The target was a dinitrogenase iron-molybdenum cofactor biosynthesis domain-containing protein from Desulfovibrionaceae: MKIAVAARKKNNTYMVEPVFGRADLFVLVEENGNDRVVIENPYRDDTEAAGRKVAQWLIQEGVTTVLCGDVGAKTRFYLSEGGIFSGIGYDGTVDEALARFAAS

The starting binder was a nanobody (VHH): QVQLVESGGGLVQPGGSLRLSCAASGFTFSLYVLYWVRQAPGKGPEWLSHMVVLFNYKKYTDSVKGRFTISRDNAKNTLYLQMNSLKPDDTAVYYCVARRMFSPRLVYWGQGTQVTVSS

Folding the sequences together gives this model.
């Protein structure tokens, strides 16, 4: 299991991003919780299809779960076709989102 | 082999306090979600509180919020429940429950400890 949290950096804290394709970065966590990687979103400034491009990219990264504030219906479809579950309605810090999902 | 052993139960007067302990072994403590669950006579189990150890994330059911505090000691692999302002309705068997983060399978239960709140 590999979890990607859509995020932005606010001061010294990673916060959950409300808009999937426009996230500054993704925090990647594997199921053991000890290996955390921060990767920049290469498509955040794209004028078109940012959500789809991010979805394809995360599929290639072997992501199985995305946590975000919201993910549009078309993008949720692309994620689902690539085997990625979309957890929406997350907010607060990345750690708070991970903890809520860890216990769900 | 996973083991959870609760202790600290007993008889206490209304308004009193107790501290429950759960000694855990057989798993990496920081990778688990730990729960306190109680079962009163004639009722189903009630989830009271849990902690995601790695993130120090704590959640409480409304009926105990403000009165009960979940905590742990990582060096001792021990989970605690501090119970204050106890009421007769808190009378139950209290269980420690554990499961691995991000994995809903393989839930482990302790044997329970009795808490009785009465005049």
């Amino acid at each position: 299991m590999k979890i990607a949290v859509a995020a932005r950096k606010k001061n010294n804290t990673y916060m959950v991003e409300p808009v999937f394709g426009r996230a500054d970065l993704f925090v990647l966590v594997e199921e053991n919780g000890n290996d955390r990687v921060v990767i920049e979103n290469p498509y955040r400034d794209d004028t078109e299809a940012a959500g789809r491009k991010v979805a394809q990219w995360l599929i290639q990264e072997g992501v199985t779960t995305v946590l975000c504030g919201d993910v549009g219906a078309k993008t949720r479809f692309y994620l689902s076709e690539g085997g990625i579950f979309s957890g929406i309605g997350y907010d607060g810090t990345v750690d708070e989102a991970l903890a809520r999902f860890a216990a769900s | 082999q996973v083991q959870l052993v609760e202790s600290g139960g007993g008889l206490v007067q209304p308004g009193g306090s107790l501290r429950l302990s759960c000694a855990a072994s057989g798993f990496t403590f920081s990778l688990y979600v730990l729960y306190w669950v109680r079962q009163a006579p004639g009722k189903g189990p009630e989830w009271l509180s849990h902690m995601v150890v790695l993130f120090n994330y704590k959640k409480y059911t409304d009926s105990v919020k403000g009165r009960f505090t979940i905590s742990r000691d990582n060096a001792k692999n021990t989970l605690y429940l501090q119970m204050n302002s106890l009421k007769p309705d808190d009378t139950a068997v209290y269980y420690c429950v554990a499961r691995r983060m991000f994995s809903p399978r393989l839930v482990y239960w302790g044997q329970g400890t009795q808490v009785t709140v009465s005049s």

Both chains are numbered sequentially, without an antibody scheme. The site comprised the target's C-terminal helix, from D95 to A103, with S104 beyond it, the loop from E31 to G33, and M1 and I3 at the N-terminus. At the outset, the binder's CDR1 met target N32 and A103, CDR2 lay mainly against the helix, and CDR3 reached from the helix end to the N-terminus. Every structure and every statement about binding here came from computation, with no experiment behind it. Each step was compared with the parent, the best design up to that point.

Step 1 made M101->K in CDR3, and computed binding went down sharply. The methionine had rested against target A102, whereas the lysine variant could not be placed reliably on the target. A charged amine was probably a poor partner for a small nonpolar side chain.

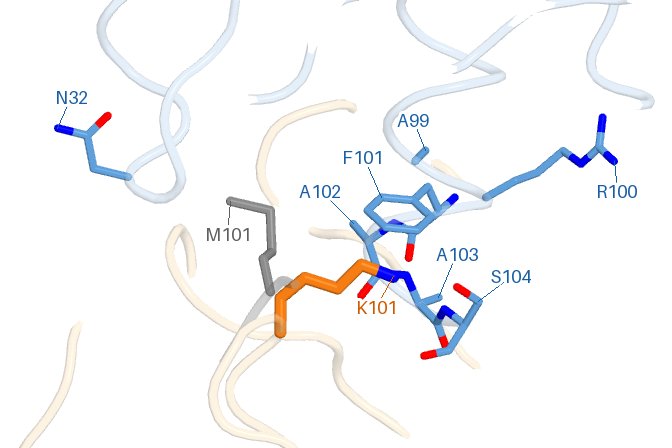
Binder M101->K laid onto the parent's pose near target A102 and A103, with the old side chain gray, the new one orange and target residues blue. Here and below, any dashes link polar atoms that lie close in one sampled model; the text counts only contacts that most of the models share.

Step 2, Y35->P in CDR1, brought a predicted gain. The tyrosine had only grazed target A103, and proline made no steady contact, so the contacts did not explain the improvement. This variant became the parent.

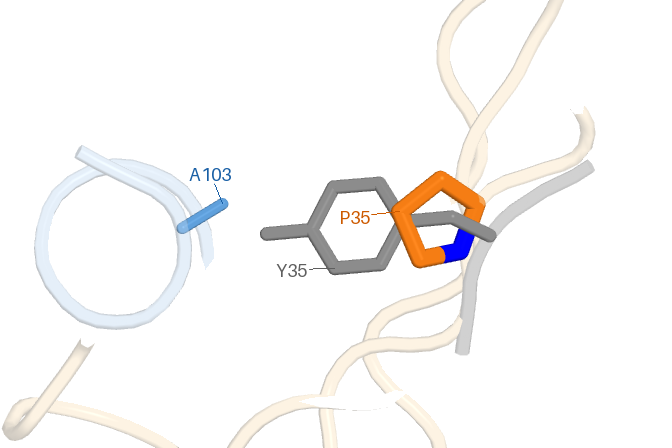
Binder Y35->P with target A103.

Step 3 combined F55->Y + F102->Y, and the modelled interaction got much stronger. In CDR2, Y55 kept the phenylalanine's packing against target D95, L98 and A99. In CDR3, Y102 still lay against target M1, I3, E31, F101 and A102, and retained the main-chain hydrogen bond with A102. It also gained a hydrogen bond to the backbone of target E31. Meanwhile, binder L54 lost its packing on target G33, and binder R99 its hydrogen bond to the backbone of target A102.

Tyrosine keeps the aromatic ring and adds a hydroxyl, which suits a nonpolar patch edged by polar groups. The new bond was a plausible source of the gain, but neither substitution was tried alone. Both were carried forward with P35.

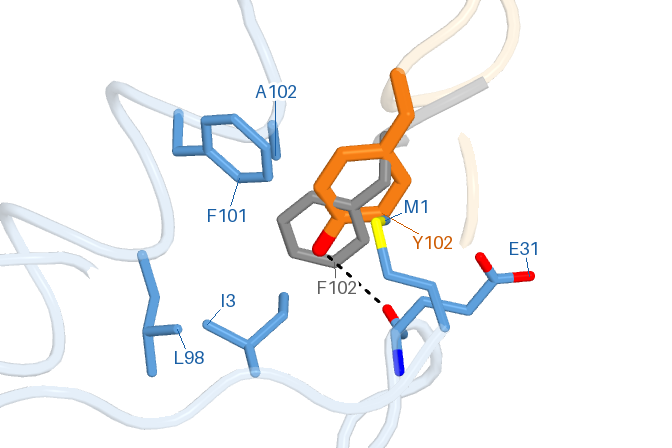
Binder F102->Y among target M1, I3, E31, F101 and A102.

Step 4 tried Y55->Q + R99->M, at a large predicted loss. Y55 had covered part of the target helix, while binder R99 had packed against target A103 and hydrogen-bonded to its backbone. No convincing bound arrangement emerged. Losing either the ring or arginine's hydrogen-bond donors could have been responsible.

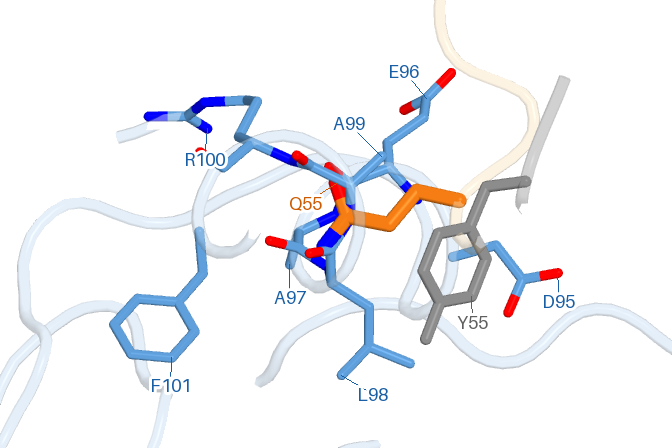
Binder Y55->Q overlaid on the parent's pose beside target D95, L98 and A99.

Step 5, Y55->R, was predicted to be severely damaging. Arginine might in principle have paired with target D95, but the model found no dependable complex. The tyrosine had also covered target L98 and A99, suggesting that a flat packing surface mattered more here than a complementary charge.

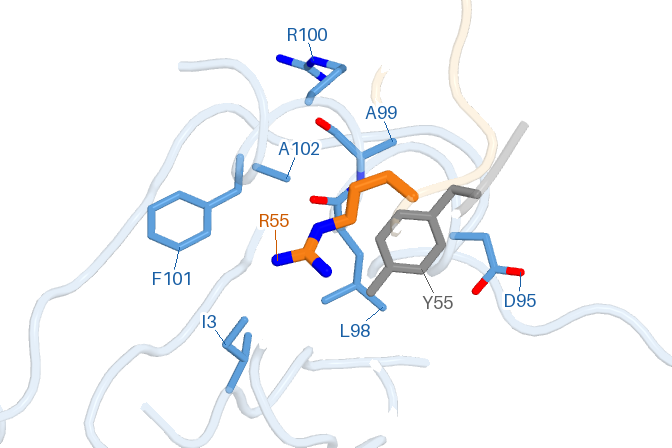
Binder Y55->R on the parent's pose, with target D95, L98 and A99.

With L31->H + V33->L in step 6, the modelled interaction got much weaker. Binder L31 had packed against target N32, which histidine only brushed, while L33 kept valine's contact with target A103. Binder R99 regained its bond to the target A102 backbone, but binder Y55 lost contact with target D95, Y57 with target R100, and Y102 no longer hydrogen-bonded to target E31. These scattered changes suggested that the altered CDR1 shifted how the whole binder sat.

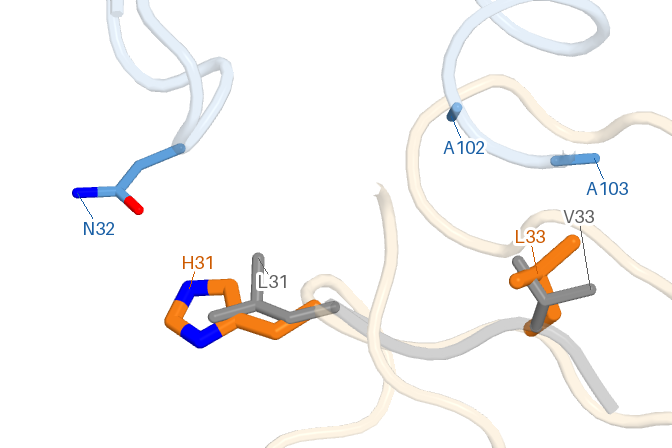
Binder L31->H + V33->L with target N32, A102 and A103.

Step 7 introduced Y102->G, and computed binding fell steeply. The tyrosine had bridged the target's N-terminus, E31 and helix end, and without it the binder had no well-defined placement. Glycine can still form a main-chain hydrogen bond, so the likely causes were the missing side chain and a floppier CDR3.

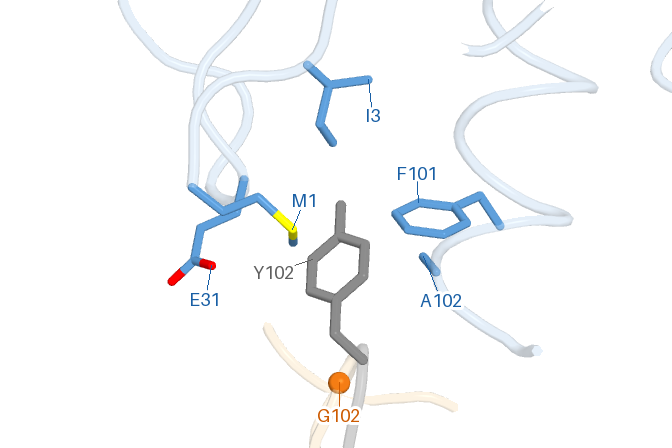
Binder Y102->G superimposed on the parent's pose among target M1, I3, E31, F101 and A102.

Step 8 paired L31->F + Y102->G, giving a heavy predicted loss. The residues replaced had contacted target N32 and the patch around target I3, respectively, and the variant's position was too uncertain to assign new contacts. Since the glycine alone had been so costly, this showed only that F31 could not rescue it.

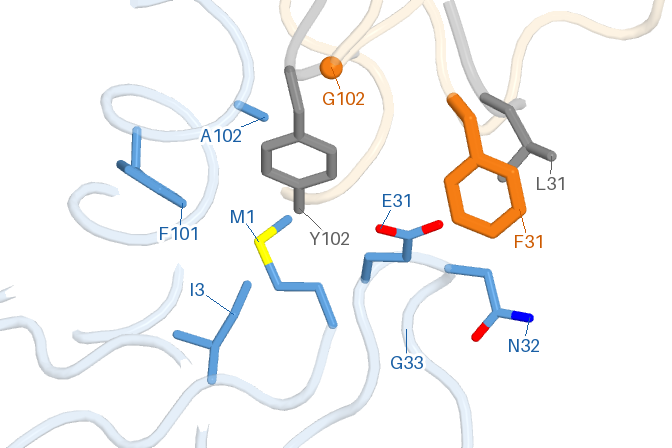
Binder L31->F + Y102->G on the parent's pose, near target M1, I3, E31, N32 and F101.

In step 9, L31->G + S103->N sent computed binding far down. Glycine gave up leucine's packing on target N32, while binder position 103 made no lasting contact as either serine or asparagine. Binder H50 also came away from target A103, and Y57 from target R100, although binder R99 recovered its bond to the target A102 backbone. The leucine may have helped seat the binder, but an effect of N103 on CDR3 shape could not be excluded.

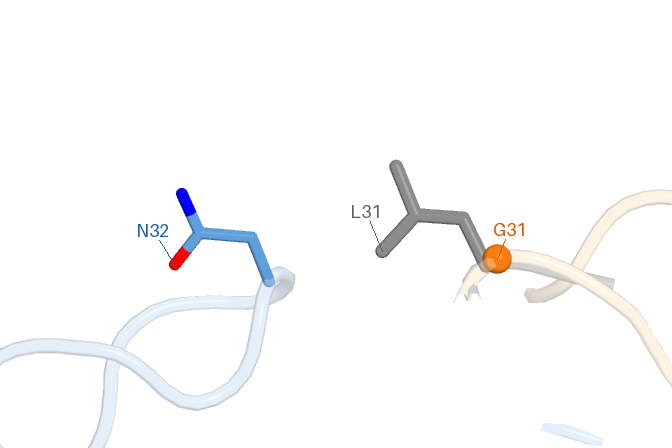
Binder L31->G beside target N32.

Step 10 made L31->F + Y57->R and greatly weakened the modelled interaction. In the parent, L31 met target N32 and Y57 lay across target E96, A99 and R100; the variant gave no trustworthy pose. An arginine there could have been repelled by target R100 even while attracted to E96, though the bulkier F31 may also have contributed.

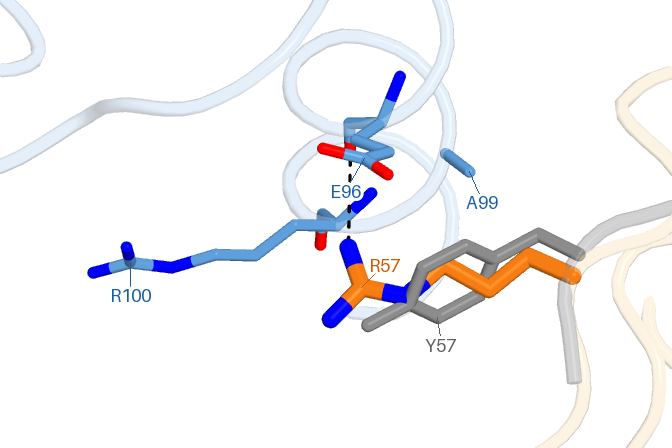
Binder Y57->R with target E96, A99 and R100.

Step 11, L54->Y in CDR2, produced a large predicted loss. Leucine had only skimmed target E31, N32 and G33, whereas tyrosine packed against G33 and hydrogen-bonded to its backbone. However, binder Y102 lost its hydrogen bond to target E31 on the same loop. The new contact may therefore have come at the expense of a more valuable one.

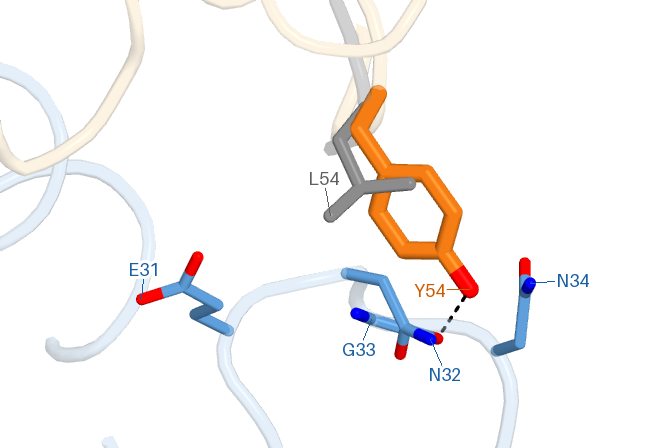
Binder L54->Y beside target E31, N32, G33 and N34.

Step 12 tried L31->Y + V52->T, which was predicted to be highly damaging. The original side chains had packed against target N32 and A99, respectively, and no reliable complex was obtained after the change. Threonine is about the size of valine but trades a methyl for a hydroxyl, which may have suited the alanine poorly. Its effect could not be separated from that of Y31.

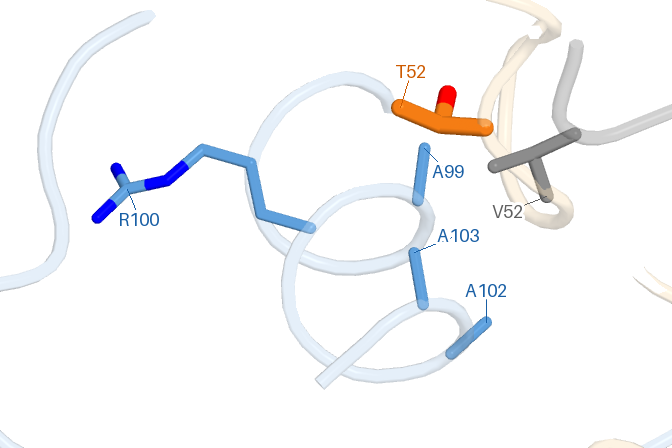
Binder V52->T laid onto the parent's pose near target A99, R100, A102 and A103.

In step 13, V52->S + L54->H lowered computed binding drastically. Valine's contact with target A99 and leucine's light touch on the target loop gave way to an unresolved placement. Both substitutions made CDR2 more polar, and lost nonpolar packing on A99 was one possible explanation.

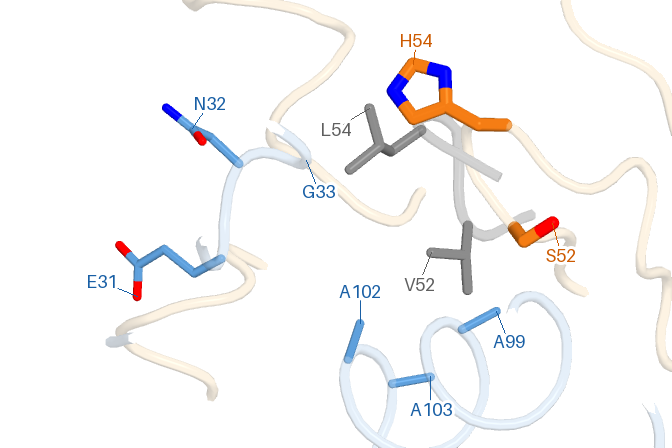
Binder V52->S + L54->H on the parent's pose, with target E31, N32, G33 and A99.

Step 14 made L31->V, and the modelled interaction got weaker. Valine hardly reached target N32, against which leucine had packed, and no other contact changed. Both side chains are nonpolar, so this single substitution pointed to leucine's extra reach as the useful feature.

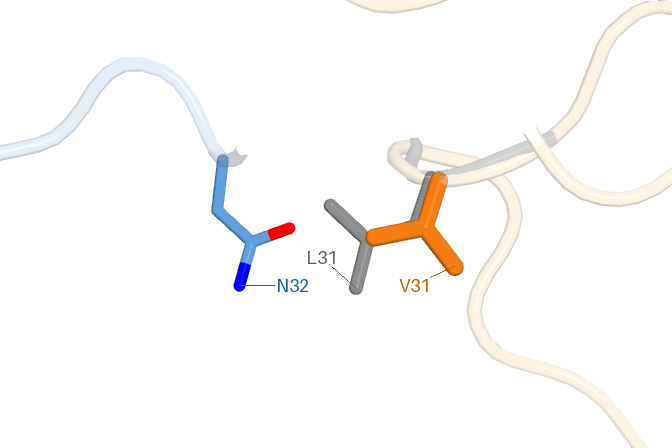
Binder L31->V next to target N32.

Step 15 combined Y57->F + Y102->I, with a steep predicted loss. The tyrosines had lain on the target helix and the patch beside it, and their replacements left the binder without a credible pose. Isoleucine lacks both the ring shared by F102 and Y102 in the binder and a hydroxyl to offer target E31. That could have explained the result, although binder position 57 lost its hydroxyl too.

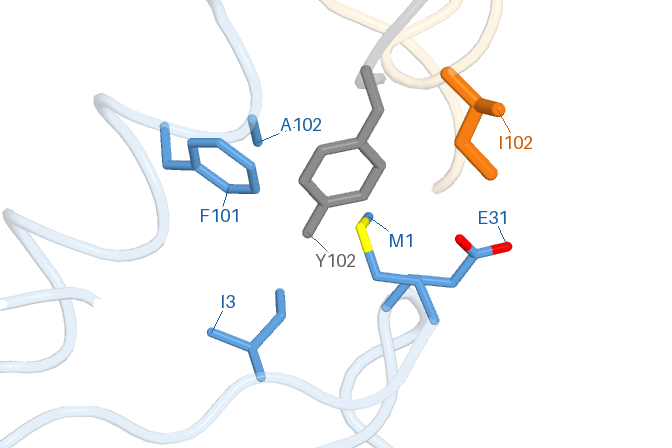
Binder Y102->I overlaid on the parent's pose among target M1, I3, E31, F101 and A102.

With L31->Q + Y57->W in step 16, computed binding dropped a long way. The parent's contacts with target N32 and with E96, A99 and R100 could not be followed in the variant, whose placement was uncertain. Glutamine may have been too polar to stand in for leucine, or tryptophan too bulky for tyrosine's place on the helix.

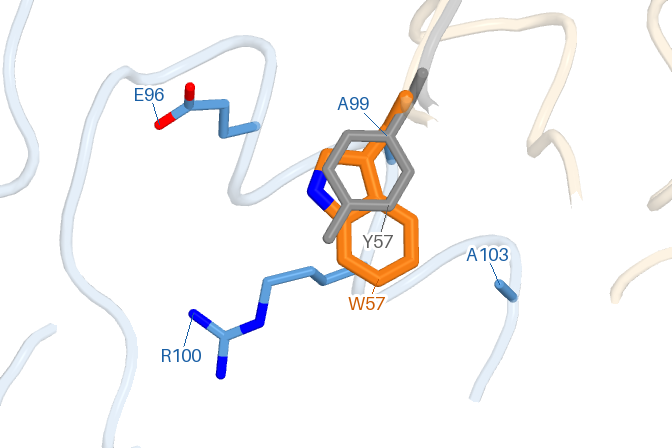
Binder Y57->W on the parent's pose beside target E96, A99, R100 and A103.

The best design overall came from step 3 and carried Y35->P + F55->Y + F102->Y: QVQLVESGGGLVQPGGSLRLSCAASGFTFSLYVLPWVRQAPGKGPEWLSHMVVLYNYKKYTDSVKGRFTISRDNAKNTLYLQMNSLKPDDTAVYYCVARRMYSPRLVYWGQGTQVTVSS

It showed a large predicted gain over the start, and its interface was modelled with moderate confidence.

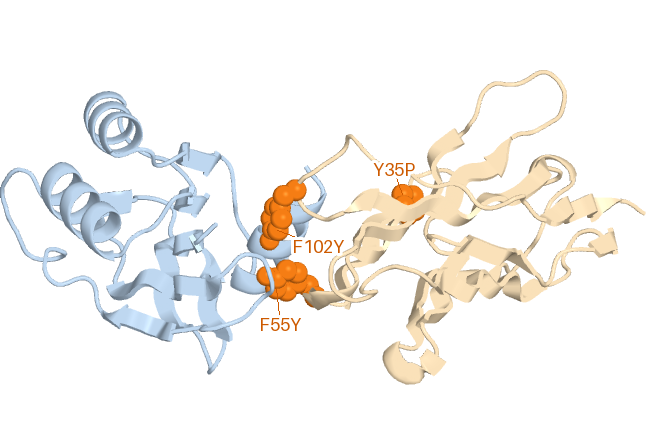
The whole final complex, with the target pale blue, the binder pale orange and the side chains that differ from the start as orange spheres.

Against this target, the predictions favored aromatic rings at binder positions 55 and 102, best as a pair of tyrosines. Y55 covered target D95, L98 and A99, while Y102 packed between the N-terminus and helix end and hydrogen-bonded to the backbones of target E31 and A102. They also favored nonpolar side chains with enough reach at binder L31 and M101, facing target N32 and A102, and proline over tyrosine at 35. The remaining helix contacts came from the binder's small nonpolar V33 and V52, aromatic Y57, hydrogen-bonding R99, and H50, though none of these was varied alone.

The predictions argued against a positive charge at binder position 55 or 101, removing the ring at 102, shortening 31, and placing a bulky tyrosine at 54. The changes they favored at the interface kept the existing aromatic packing and added hydroxyls to it.